# A nanobody against a Bacillota helix-turn-helix protein

The target is an HTH domain-containing protein from Bacillota.

Target sequence: MISLTKRQMDILKQLLGQADYINVKQLAELYEVSERTIRYDLDFIESFLKEYDVTLIRKPGKGIYVRVK

Starting nanobody, with both chains numbered sequentially: QVQLQESGGGLVMTGGSLRLSCAVSGRTSGILAMAWFRQAPGKEREFVSGMNFLDSTTYSADSVKDRFTISRDKTKNTVYLQMNSLKPEDTAVYYCAAKRLGFIDSREKFNSADYWGQGTQVTVSS

The predicted pose of the binder on its target:
Amino acid sequence: MISLTKRQMDILKQLLGQADYINVKQLAELYEVSERTIRYDLDFIESFLKEYDVTLIRKPGKGIYVRVK
Amino acid sequence: QVQLQESGGGLVMTGGSLRLSCAVSGRTSGILAMAWFRQAPGKEREFVSGMNFLDSTTYSADSVKDRFTISRDKTKNTVYLQMNSLKPEDTAVYYCAAKRLGFIDSREKFNSADYWGQGTQVTVSS
């Protein structure tokens, strides 16, 4: 069972509230962490979402969003 | 397709209790939030109580928050509404609603629910 940190859950809630891509750089600035840290967070979020059949999609050069598998 | 089936409605005296059930079937992938709404005769459909599946947070309308409790049985794919201390003002058709990739905040907005049940009548008599 994957547990998310508060930051990771907040990022996921933001992804669910968005109709379009969210930028990794924007997330790094918002939470005052490195982009590498955000990419780690997204890996954990992706694993967490598998239980719900939700896919995290990463578009090079654009950003990330979620969709139903 | 997702199907929502409510049950547990009926006639009850003021001060009584009822437990509504909403059975969820079909393609349930990505359903992350569910809620109960109600519609009394001549009134608009209103939010009653909702649950986010990701973090188990719940929200209820102020008029019911101390009396109604939403819960979930994941093993039965069923969401419940426990209604205590019922009042005549609670008389309504109660609807179950579900949303894919949805999250309920404190504003109780579920404006674009993807799926609705047919409703179950709750009647509270004096």

All structures and binding outcomes here are computed predictions, not laboratory measurements.

## The surface around target Leu16

The first mutant carries L32I in the nanobody's CDR1, where Leu32 rests against the target's helical residues Leu16 and Tyr52. It ranks far worse than the starting design, which remains the current lead. The complex can no longer be modelled with confidence. Isoleucine is just as hydrophobic, so shape is the likely cause: it branches right next to the backbone.

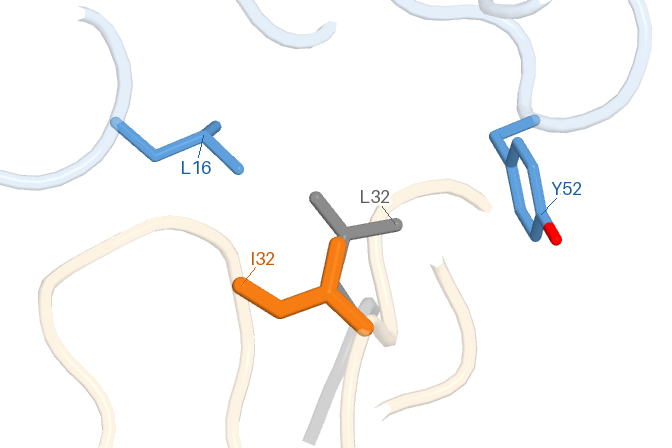
L32I beside target Leu16 and Tyr52, with the old side chain in gray, the new one in orange and target residues in blue. These views use one predicted model apiece and draw its polar contacts as dashes; a bond that most other predictions lack is treated as absent in the text.

L101D changes a CDR3 leucine that lies against target Leu16, Val54, Val66, Arg67 and Val68. The predicted loss is large, and no reliable binding position emerges. Despite the nearby arginine, this patch is mostly nonpolar and probably cannot repay the cost of stripping water from a carboxylate.

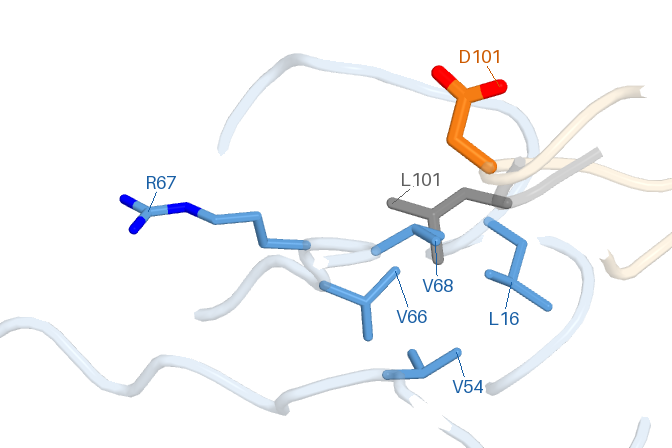
L101D with target Leu16, Val54, Val66, Arg67 and Val68.

L32M returns to the CDR1 leucine touching target Leu16 and Tyr52. The predicted effect is positive, and this mutant becomes the current lead. Met32 keeps those partners and also reaches target Val54, while the backbone of the nanobody's Phe53 gains a hydrogen bond to target Tyr52. A flexible, unbranched chain seems to fit where isoleucine does not.

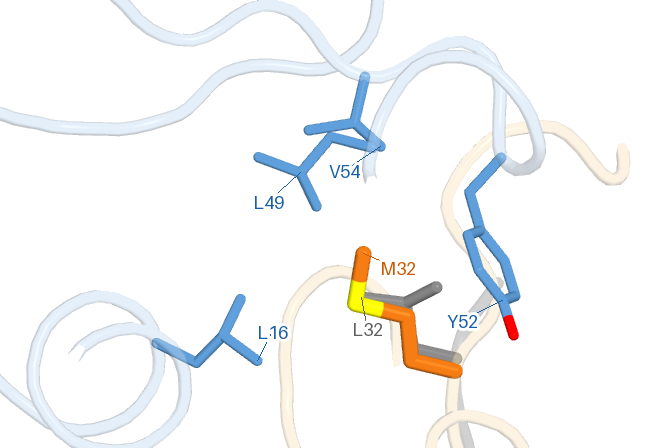
L32M with target Leu16, Leu49, Tyr52 and Val54.

L101D is next made alongside Met32, where the nanobody's Leu101 contacts target Leu16, Val54, Arg67 and Val68. The mutant ranks far worse. Its placement is uncertain, suggesting that better packing at position 32 cannot offset a charge on this oily patch.

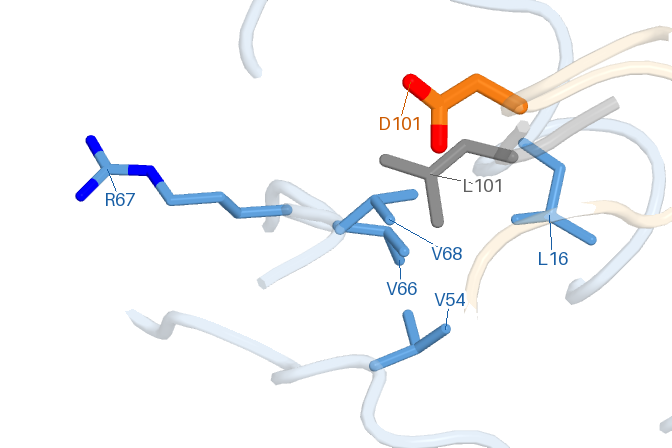
L101D with target Leu16, Val54, Val66, Arg67 and Val68.

## Around target Val68 and Tyr52

R100H replaces a CDR3 arginine that leans on Val68, in a target strand. The edit is expected to reduce affinity sharply, and the model finds no convincing arrangement of the chains. Arginine's long hydrocarbon stem can lie along a valine, which a short, rigid histidine may be unable to do.

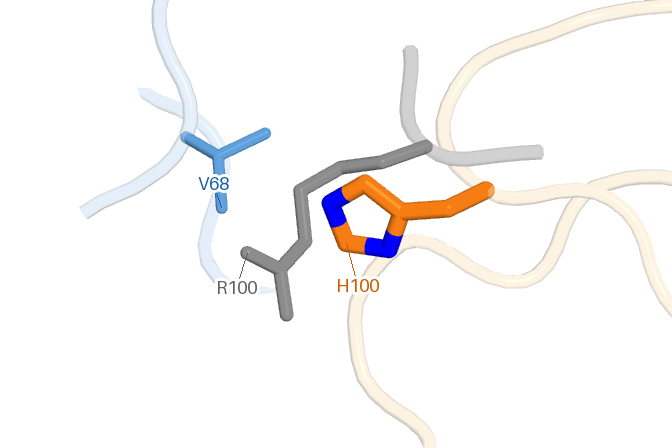
R100H beside target Val68.

F53L alters the CDR2 phenylalanine whose backbone hydrogen-bonds to target Tyr52. The result is a predicted loss, and Phe53 stays. Leu53 only grazes the tyrosine, the nanobody's Met32 loses contact with it, and the nanobody's Leu54 leaves target Leu12. The aromatic ring may therefore help hold its neighbours in position.

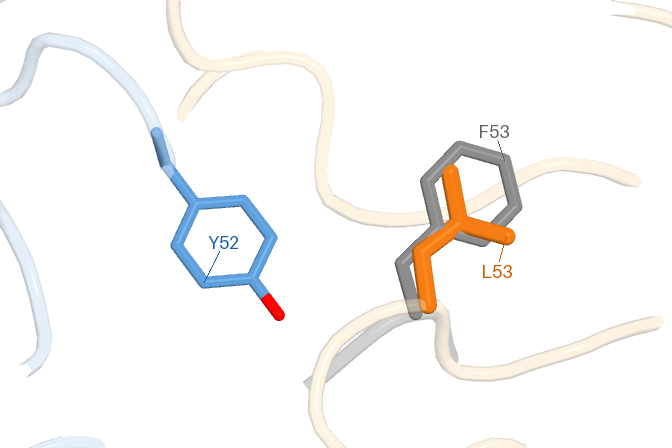
F53L beside target Tyr52.

S29G removes a CDR1 side chain that touches and hydrogen-bonds to Asp53, in a target loop. This mutant ranks better and takes over as the current lead. Gly29 makes only faint contact with target Tyr52, Asp53 and Val68, so the contacts do not explain the gain. Glycine's backbone freedom may let the loop settle more comfortably.

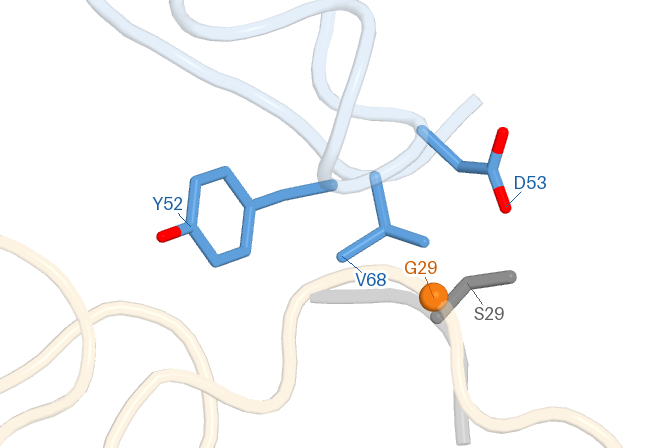
S29G with target Tyr52, Asp53 and Val68.

## CDR3, at and away from the contact surface

G102T adds a side chain to a CDR3 glycine that just brushes target Leu16. A predicted gain follows, and Thr102 is carried forward. It touches Leu16 just as lightly, so the benefit may come from restraining the backbone next to the nanobody's Leu101.

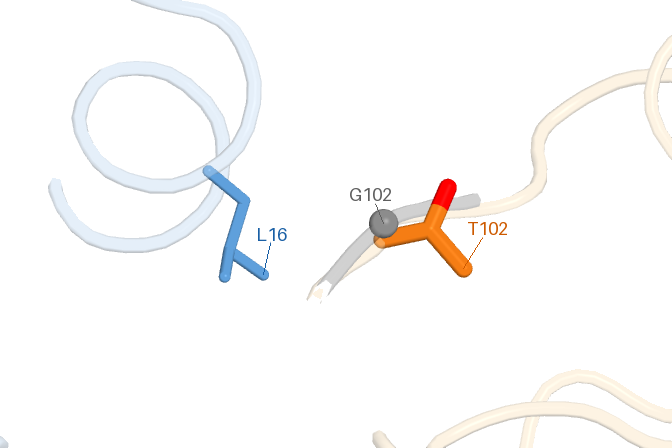
G102T beside target Leu16.

K109Q removes the charge from a CDR3 lysine with no lasting target contact. The edit is expected to enhance affinity and joins the current lead. Gln109 also stays clear of the target, leaving no direct explanation; an effect on loop shape or overall charge is possible.

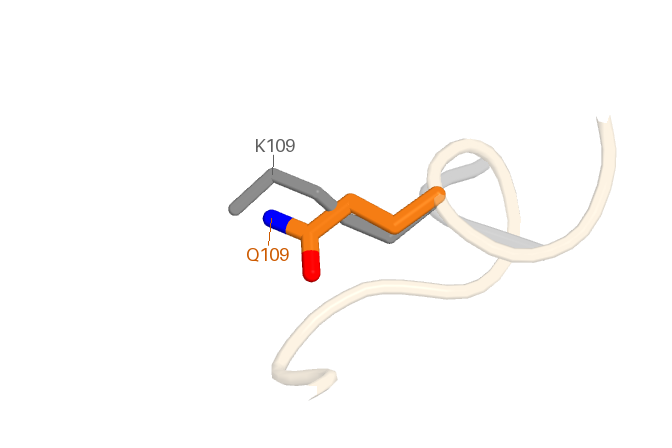
K109Q, with no target residue close enough to be drawn.

T102A trims the nanobody threonine that skims target Leu16. The ranking is essentially unchanged, and Thr102 is retained. Alanine makes the same light contact, suggesting that having a small side chain in place of glycine matters more than threonine's hydroxyl.

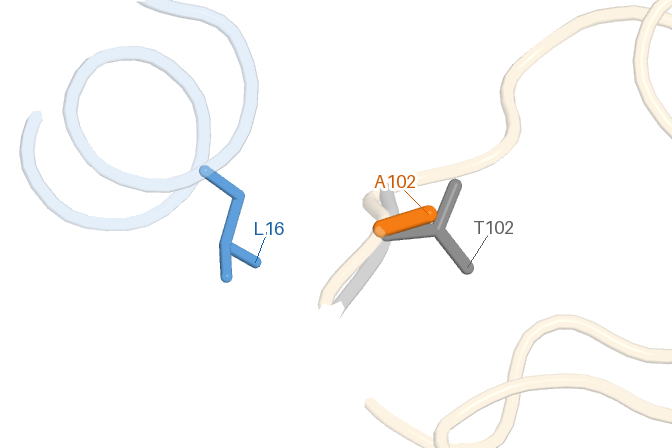
T102A beside target Leu16.

L101D is now made in the current lead, whose Leu101 sits against target Leu16, Val54 and Val68. The predicted effect is strongly negative. Once more the complex is poorly defined, consistent with a need for nonpolar packing here whatever the surrounding edits.

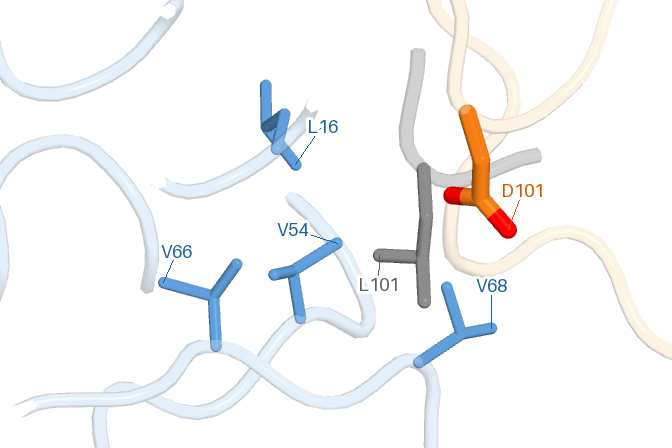
L101D with target Leu16, Val54, Val66 and Val68.

F103Y adds a hydroxyl to the CDR3 ring that rests on the target's helical Met9 and Lys13. The mutant ranks about level with the current lead, which keeps Phe103. Tyrosine contacts the same residues, so the ring appears to do the work while the hydroxyl is merely tolerated.

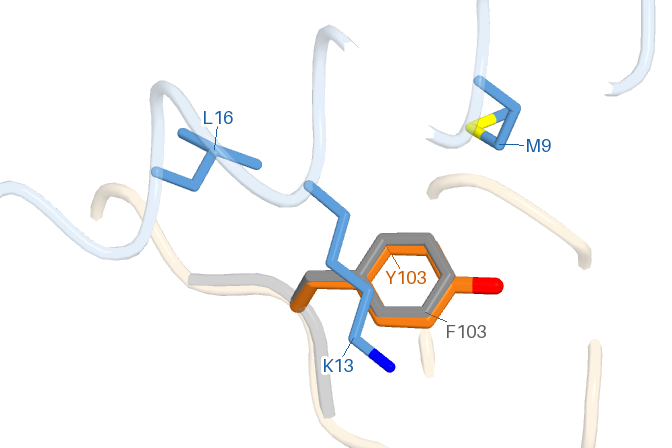
F103Y with target Met9, Lys13 and Leu16.

## CDR1 and CDR2 against target Tyr52 and Phe48

G30N edits the CDR1 glycine that forms a backbone-to-backbone hydrogen bond with target Tyr52. The predicted loss is large, and the nanobody has no dependable placement. Such a close approach of main chains may leave no room for a side chain, or may need a conformation that favors glycine.

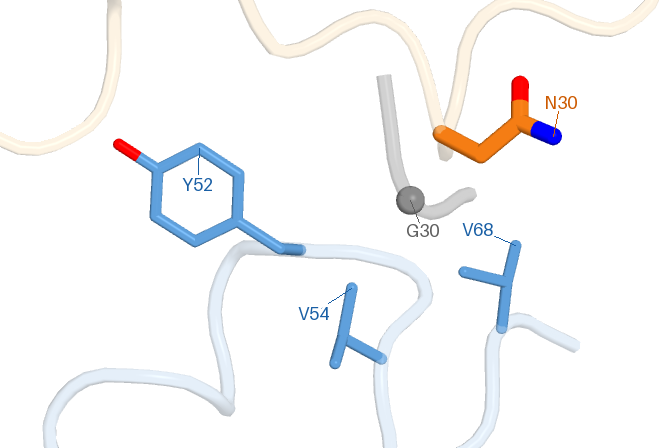
G30N with target Tyr52, Val54 and Val68.

L54F enlarges the CDR2 leucine nestled against target Phe48 and Tyr52. It ranks far worse. Phe54 keeps these partners and adds target Leu12 and Leu16, but the nanobody's Met32 loses target Val54. The bulkier ring probably disturbs the neighbouring fit, showing that more contacts at one position need not improve a design.

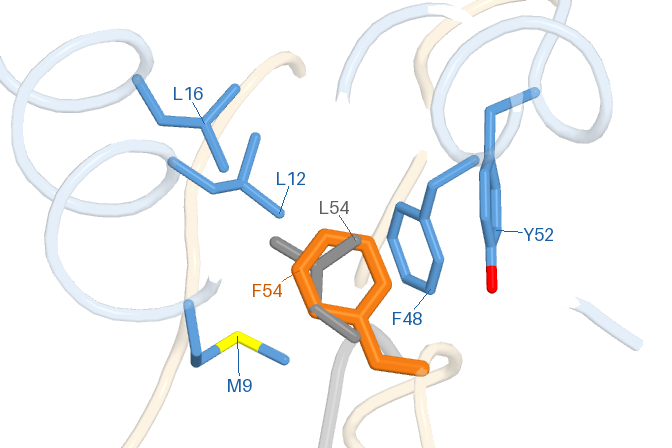
L54F with target Met9, Leu12, Leu16, Phe48 and Tyr52.

L54N makes the same nanobody leucine, which touches target Phe48 and Tyr52, polar. Affinity is expected to fall steeply, and no trustworthy complex is obtained. Asparagine is close to leucine in size, but its amide likely suits this hydrophobic surface poorly. Together with L54F, this suggests that both size and polarity matter.

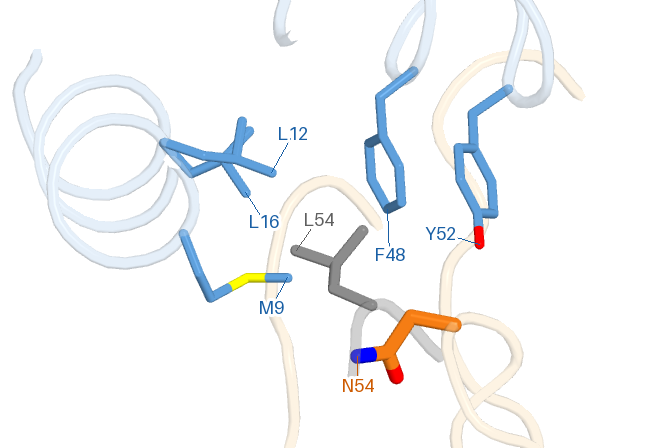
L54N with target Met9, Leu12, Leu16, Phe48 and Tyr52.

G30Y puts an aromatic ring on the nanobody glycine that hydrogen-bonds to the backbone of target Tyr52. The predicted effect is strongly negative, with the binding mode left unresolved. That two such different side chains fare badly points to a need for glycine itself.

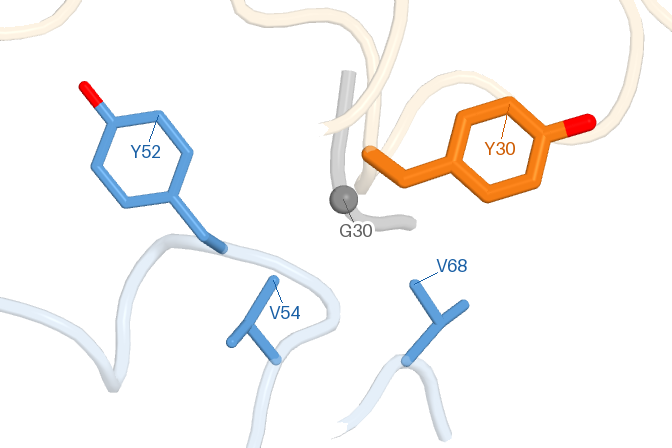
G30Y with target Tyr52, Val54 and Val68.

## CDR3 near target Lys13

I104V shortens a CDR3 isoleucine that has no persistent target contact. The prediction shows no clear change, and Ile104 remains. Valine is likewise out of contact, so the missing methyl group probably matters little.

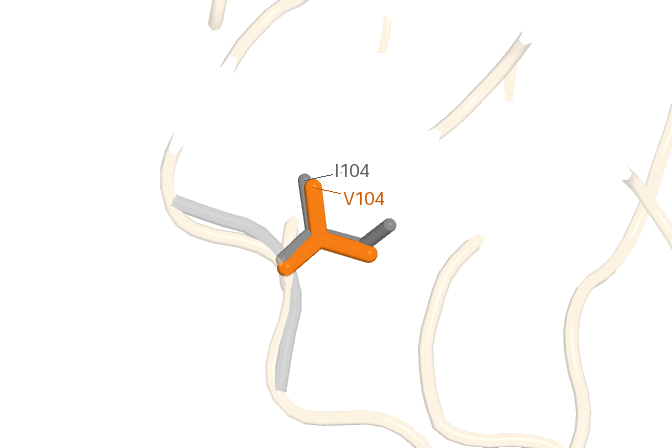
I104V, with no target residue close enough to be drawn.

F103L replaces the nanobody's ring on target Met9 and Lys13 with an aliphatic side chain. The mutant ranks far worse and is not kept. Leu103 touches target Leu12, Lys13 and Leu16, the nanobody's Leu54 picks up target Met9, and the salt bridge from the nanobody's Asp105 to target Lys13 disappears. Since tyrosine is tolerated, a flat ring may be what keeps that lysine and the loop aligned.

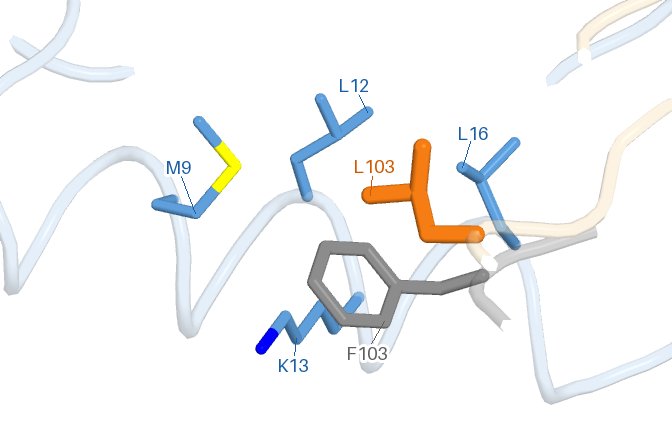
F103L with target Met9, Leu12, Lys13 and Leu16.

## The whole interface

The best design carries S29G/L32M/G102T/K109Q. It ranks far better than the start, and its interface is predicted with confidence.

Final sequence: QVQLQESGGGLVMTGGSLRLSCAVSGRTGGIMAMAWFRQAPGKEREFVSGMNFLDSTTYSADSVKDRFTISRDKTKNTVYLQMNSLKPEDTAVYYCAAKRLTFIDSREQFNSADYWGQGTQVTVSS

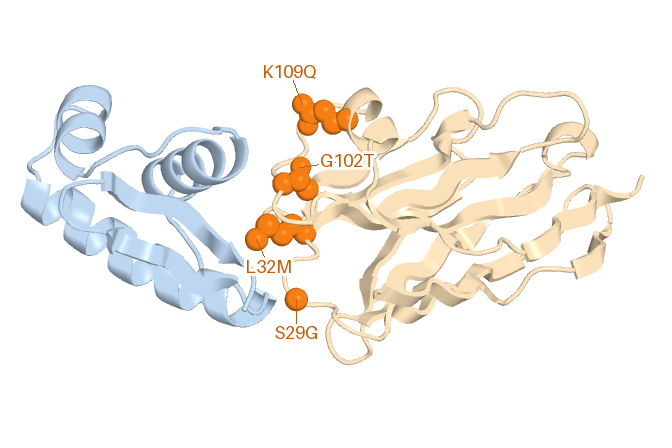
The final complex, with the target in pale blue, the nanobody in pale orange and side chains that differ from the start as orange spheres.

The predictions favor a binder that covers the target's hydrophobic surface with closely fitted side chains. These are a flexible methionine at 32 against target Leu16, Tyr52 and Val54, a leucine at 54 against target Phe48 and Tyr52, and a leucine at 101 against target Leu16, Val54 and Val68. The nanobody also does best with arginine at 100 beside target Val68 and an aromatic ring at 103 over target Met9 and Lys13.

Target Tyr52 anchors backbone hydrogen bonds from the nanobody's Gly30 and Phe53, and both residues are best kept. Modelled salt bridges join the nanobody's Asp105 to target Lys13 and its framework Lys74 to target Glu51, though neither nanobody residue is tested by an edit. At the nanobody's margins, the predictions prefer glycine at 29, threonine or alanine at 102, and glutamine at 109.

They argue against a side chain at 30, branching next to the backbone at 32, extra bulk or polarity at 54, histidine at 100, a negative charge at 101, and exchanging the rings at 53 or 103 for leucine.